# A minibinder for an Alteromonadales transcriptional antiterminator

The binder covers a largely helical surface of its target, a transcriptional antiterminator from Alteromonadales. Acidic side chains lie toward one end of this surface and hydrophobic ones toward the other, with strands and loops along the edge.

Target sequence: MSNLILKCDLHDYLEIACIYKITVELTLKNGVHIVGTPITTGVNKESGEYLVVQIKHGVEDVSIPLLSLQSMRAISSNSHFDKIEFTHE

Starting binder: LSEEERRLIRRLYEKYRSPRMEEIVARLKSIVARAVEPGAMEEYMRLRAEAAREYDDPEVDELFRRFLKLYRRAYNAAQ

Predicted structure:
């Protein structure tokens, strides 16, 4: 039984991406790749923490559970991170 | 600051009863007030790392998460 919680410092990098509107490639644990700009994080009492990502064409936002994230790679050049690997625990 | 943030801060002050916790909160408030200034995020990250070593406590983690969201709001309002 997994009682996984996203590590605190990794959560900070998700928020940093939201702050500076860094375009990223998100890799999900199921192998799906999503390219977009993180907008905010939130909490759903049923599913837990999620990341809202604005897709490049701008029409729809996608909500991604934080626990489904495997990695985040910066596409936009920035001084904060290049690639973040999310730990499984 | 919201009511939830004030309540969390009060709980942490009562739990630890230390000048260090008061210093951390004061520094977080200062960082948010200077969100658009160069170096503010680096200062946040340094303080975050210090607090993680000094306090193994989910409520301290929550304090930092809430202030980072306040940072985001301050930064975005200045754009």

Complexes of target and binder are modeled, so all structures and binding outcomes here are predictions rather than measurements.

The binder's helix 3 meets target C8, Y13, I16, Y20 and H80, while its helix 4 runs from C8 past E15 and I19 to K21. Each mutant is made from, and compared with, the template, the best design so far.

## Helix 4 and the target's E49, E15 and I19

The first mutant, R65Y in helix 4, is predicted to impair binding. Arginine rests against target H11 and forms a salt bridge with E49. Tyrosine touches H11 and E15 but has no charge to offer E49, a likely cost. Binder Y71 also loses its hydrogen bond to target Y20.

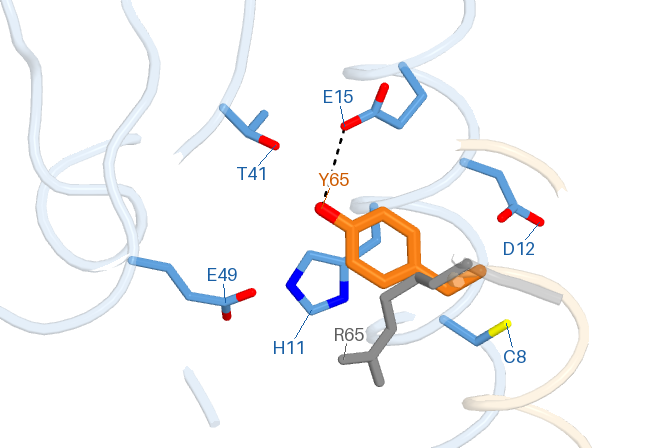
R65Y near target H11, E15 and E49, with the old side chain gray, the new one orange and target residues blue. Here and below, any dashes link polar atoms that lie close in one sampled model; only those that persist from model to model count as bonds in the text.

M41I, Y44N, D61L and R72H together score below the template. Binder R72 pairs with target E15, lies against C18 and I19, and hydrogen-bonds to T40. The shorter histidine trades the salt bridge for a hydrogen bond and misses T40. In helix 3, I41 keeps target I16 and Y20 but loses H80, and N44 gives up a faint contact with D12. L61 still touches C8. Several losses could contribute.

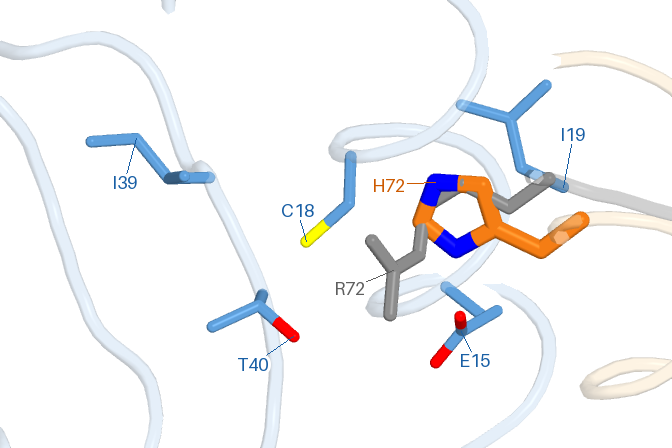
R72H beside target E15, C18, I19 and T40.

Combining R65L, L68I, R72L and N76Q gives a predicted loss. The mutant has no reliable placement, so its contacts cannot be read. The leucines remove the charges that paired with target E49 and E15, but the other mutations may matter too.

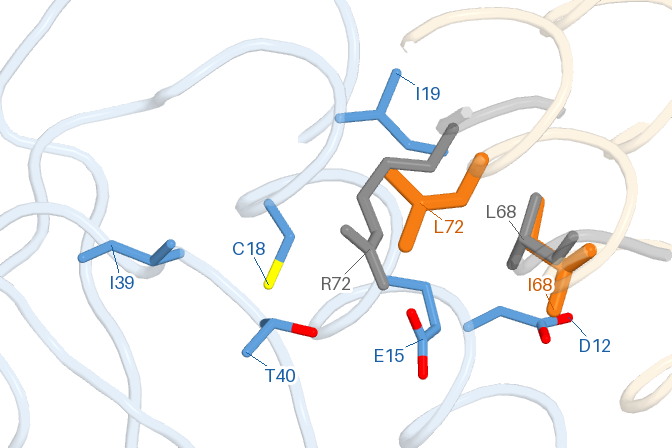
R72L and L68I near target D12, E15 and I19.

The mutant with M41F, L68A, Y71I and R72Y ranks far worse. Its position on the target is also uncertain. All of the replaced residues touched the hydrophobic patch of target I16, I19 and Y20, so reshaping them together may spoil the fit.

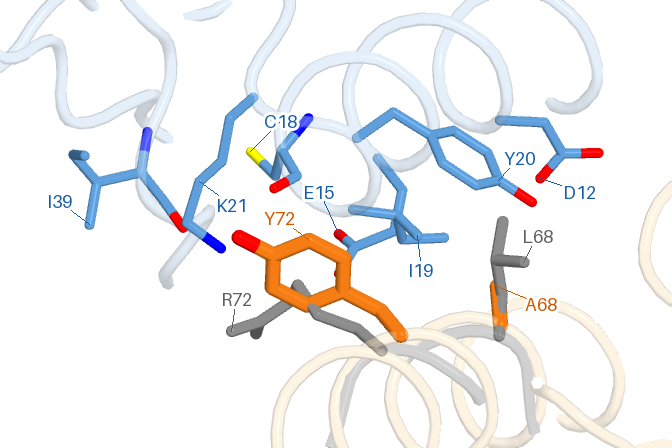
R72Y and L68A laid onto the template's pose, near target D12, E15 and I19.

Pairing R48Y with R72Y brings a large predicted loss. Binder R48, in helix 3, originally touches target C8, but the mutant has no dependable pose to compare. Replacing flexible, positive side chains with bulky neutral rings may suit this acidic surface poorly.

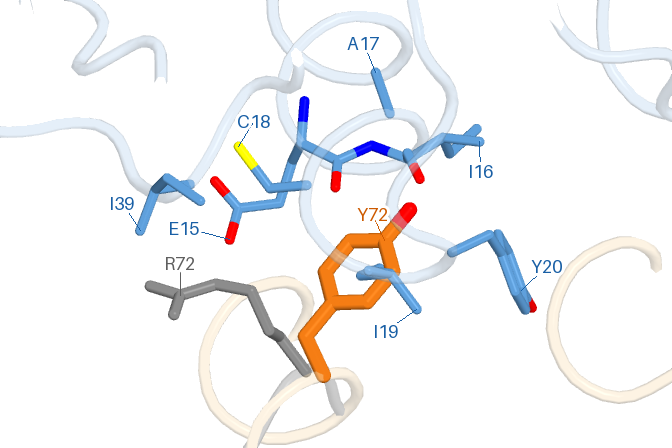
R72Y laid onto the template's pose, near target E15, C18 and I19.

R72S with N76T scores about level with the template, which is retained. Serine keeps only the contact with target I19, and threonine loses the hydrogen bond from N76 to target K21. Binder K69 newly leans against E15, which may compensate. The lost contacts would suggest a larger effect, a warning that a well-connected residue such as R72 need not be indispensable.

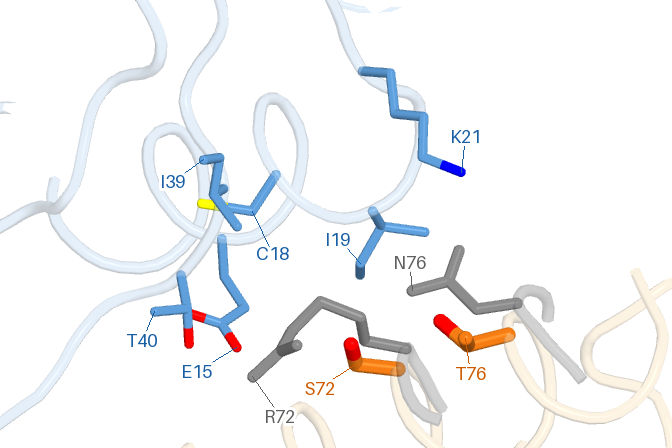
R72S and N76T near target E15, I19 and K21.

L68I with Y71F is predicted to improve binding, and this mutant becomes the template. Isoleucine stays against target D12 and E15 but leaves I19. Phenylalanine keeps its ring on I19 while giving up the hydroxyl that bonded to Y20. Elsewhere, binder Y44 settles against D12 and hydrogen-bonds to it, K69 touches E15, and R48 leaves C8. The benefit may come from a better seating of the helices, and neither mutation can be credited alone.

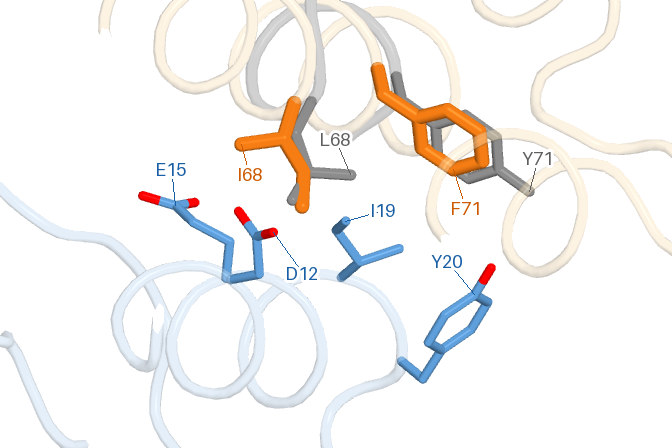
L68I and Y71F beside target D12, E15, I19 and Y20.

## Helix 3 and the target's D9 and D12

R48L with Y75F ranks worse than the template. Here binder R48 forms salt bridges with target D9 and D12, whereas leucine merely touches D9. In helix 4, F75 preserves the tyrosine's contacts with target I19 and Y20, so the missing charge is the likelier cause.

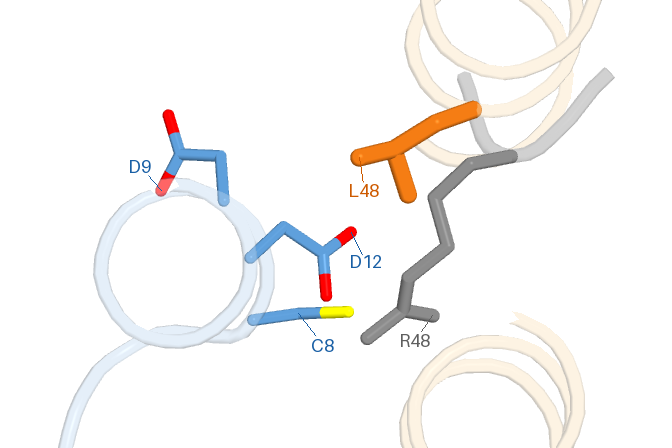
R48L near target C8, D9 and D12.

Y44R alone yields a predicted gain and is carried forward. Tyrosine lay against target D12 and hydrogen-bonded to it. Arginine makes a salt bridge instead, while binder R48 loses its own bridge to D12. Position 44 appears well placed to meet this carboxylate with a positive charge.

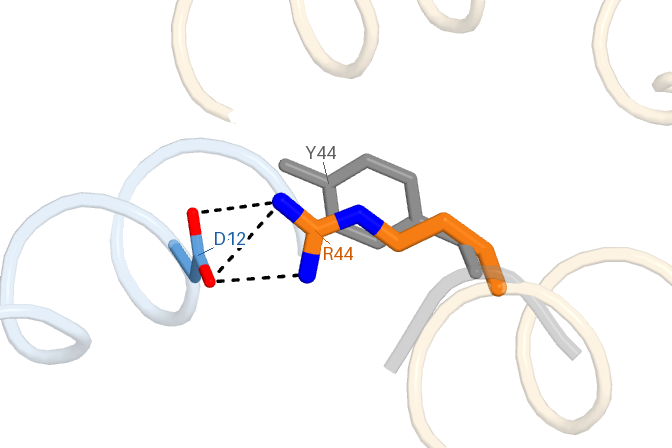
Y44R beside target D12.

R48H with R65N scores below the new template. In this template R48 only grazes target C8 and D12, and R65 rests on H11. H48 adds a hydrogen bond to D12, N65 adds one to H11, and binder D61 gains contact with C8. These contacts do not explain the result, though shedding positive charge near an acidic surface might.

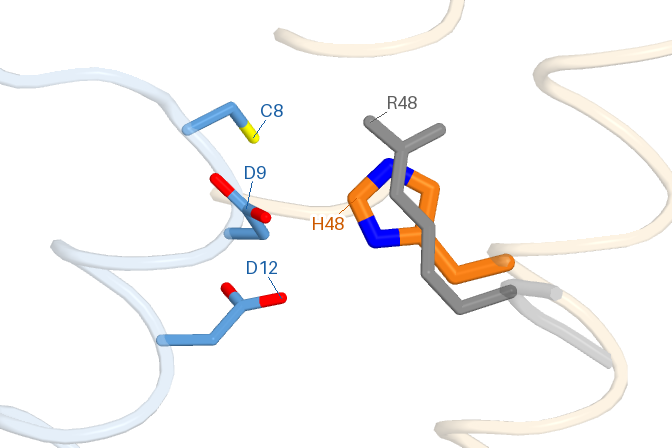
R48H near target C8, D9 and D12.

## The middle of the interface and its flanks

D61E with R72E is predicted to weaken binding. E61 reaches target C8 more fully, but E72 puts a negative charge beside target E15, where arginine made a salt bridge, and loses C18 and T40. Binder M45 and R48 gain contact with D12 and C8, respectively, while I68 loses D12. Repulsion is a plausible cause, since neutral serine at 72 was tolerated in an earlier pair.

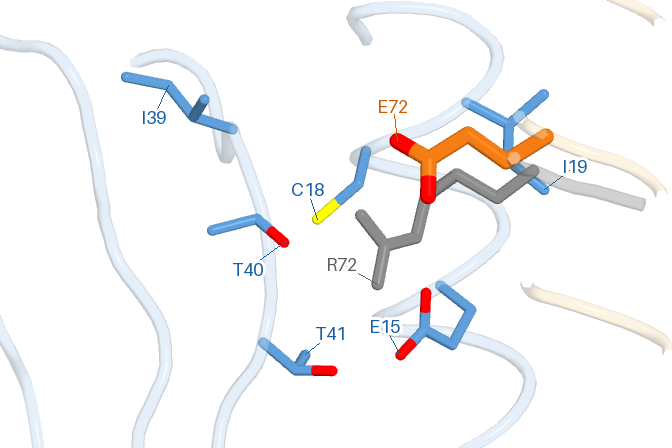
R72E beside target E15, C18, I19 and T40.

Together, K29E, S30D, R44Y and F71Y rank worse. Positions 29 and 30, in helix 2, have no lasting target contact before or after, though they make the binder more negative. Y44 returns to hydrogen bonding with target D12 in place of the salt bridge, and Y71 touches I19 without recovering its bond to Y20. Binder M45 and D61 gain contact with D12 and C8, but the overall loss fits the earlier preference for R44.

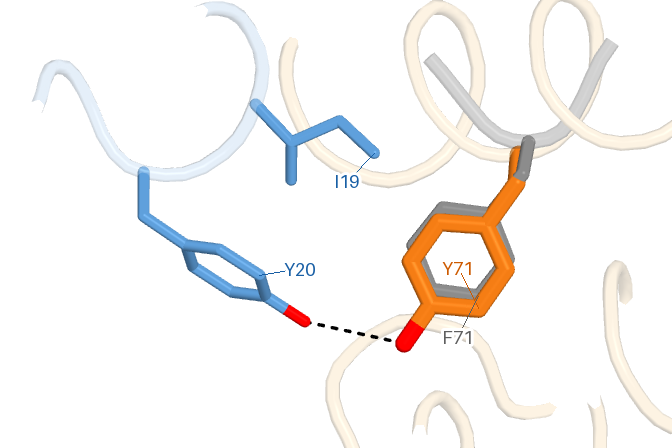
F71Y beside target I19 and Y20.

R44Q, I68L, F71W and R72I in combination score far below the template. The model cannot place this mutant with confidence. It removes the charges facing target D12 and E15 and enlarges the ring beside I19, and these effects cannot be separated.

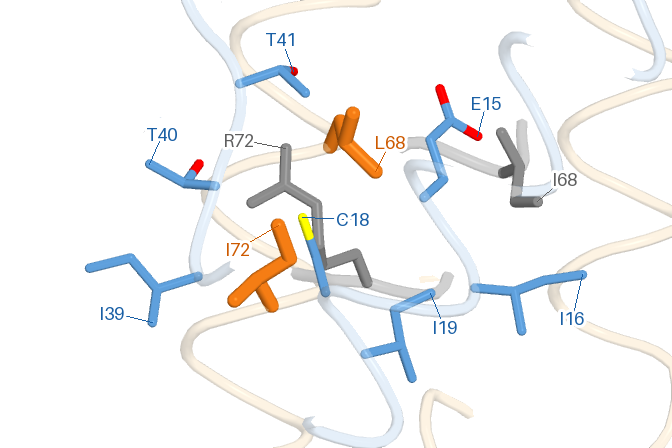
R72I and I68L near target E15, I19 and T40.

Y55F, D61N, R65K and K69I together rank better, making this mutant the template. In the preceding template, binder K69 pairs with target E49 and R65 only touches H11. Now K65 keeps H11 and takes over the salt bridge, while I69 maintains contact with E15. N61 sheds a negative charge and sits more closely against C8. Position 55, in a loop, stays off the interface. The rearrangement plausibly helps, but no mutation is isolated.

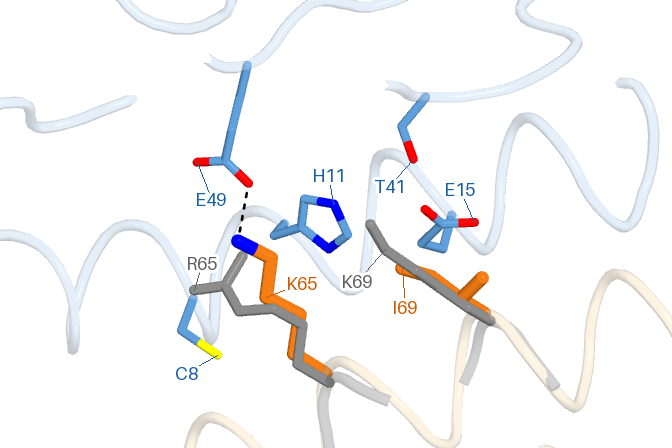
R65K and K69I near target H11, E15 and E49.

## Helix 3 beside the target's D9, Y13 and I16

R48Q alone is predicted to impair binding greatly. The template's R48 forms a salt bridge with target D9, and the glutamine mutant has no trustworthy pose. Glutamine is polar but shorter and uncharged, which suggests that charge and reach matter here. The mutants carrying tyrosine, leucine or histidine at 48 agree with this reading.

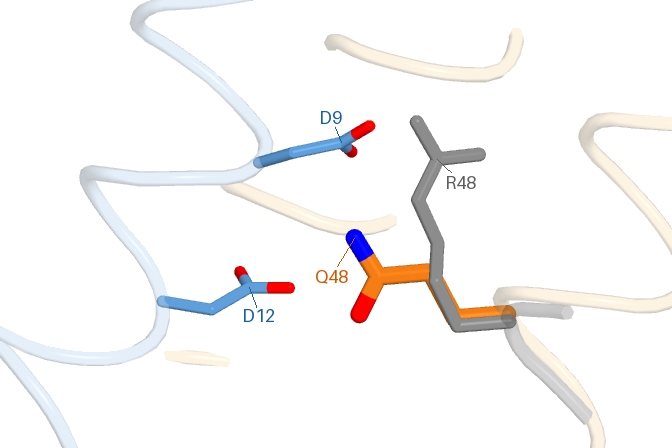
R48Q laid onto the template's pose, near target D9 and D12.

M45G results in a predicted loss. Methionine only brushes target D12, Y13 and I16, and glycine makes no steady contact, although binder R48 gains contacts with C8 and D9 and a salt bridge with D12. Light packing may still count, and glycine's flexibility may also destabilize helix 3.

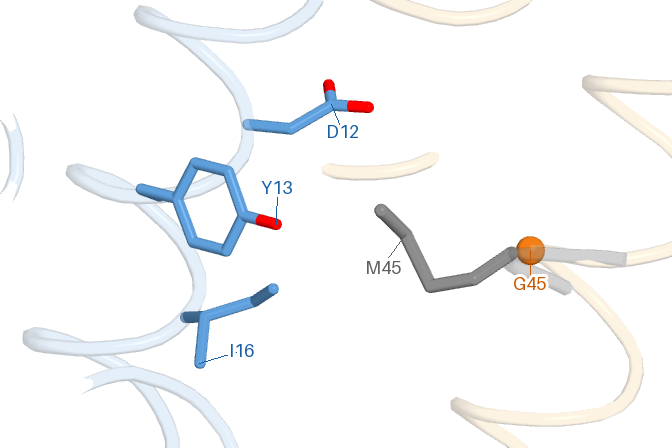
M45G near target D12, Y13 and I16.

## What this surface wants from a binder

The best design carries Y44R, Y55F, D61N, R65K, L68I, K69I and Y71F. It ranks far better than the starting binder, and its interface is predicted with confidence.

Final binder: LSEEERRLIRRLYEKYRSPRMEEIVARLKSIVARAVEPGAMEERMRLRAEAAREFDDPEVNELFKRFIILFRRAYNAAQ

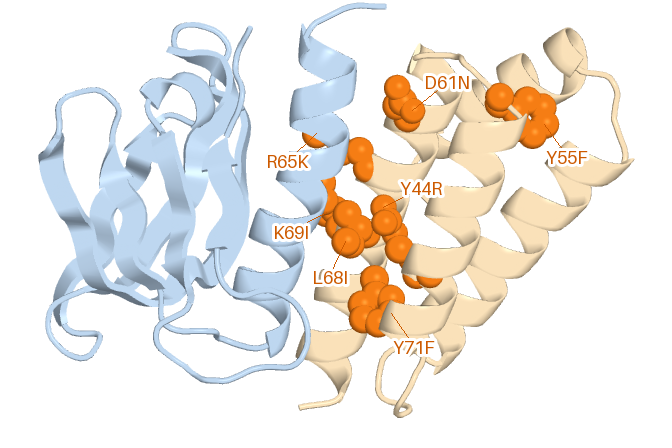
The whole final complex, with the target pale blue, the binder pale orange and side chains that differ from the start as orange spheres.

The predictions favor long, positive side chains facing the target's acids: binder R48 at D9, R44 at D12, K65 at E49 and R72 at E15. Single mutations support arginine at 44 and 48 most directly. R72 is less certain, because serine there scores about level when paired with N76T.

The favored design also covers the target's hydrophobic patch, with M41 against I16, Y20 and H80, F71 against I19, and Y75 against I19 and Y20. I68 and I69 flank target E15, and neutral N61 meets C8, though these residues arrive only in combinations.

The predictions argue against removing the charge at 48 and against glycine at 45 or tyrosine at 65. On the weaker evidence of combined mutations, they also disfavor an acid, an aromatic ring or a branched hydrophobic side chain at 72.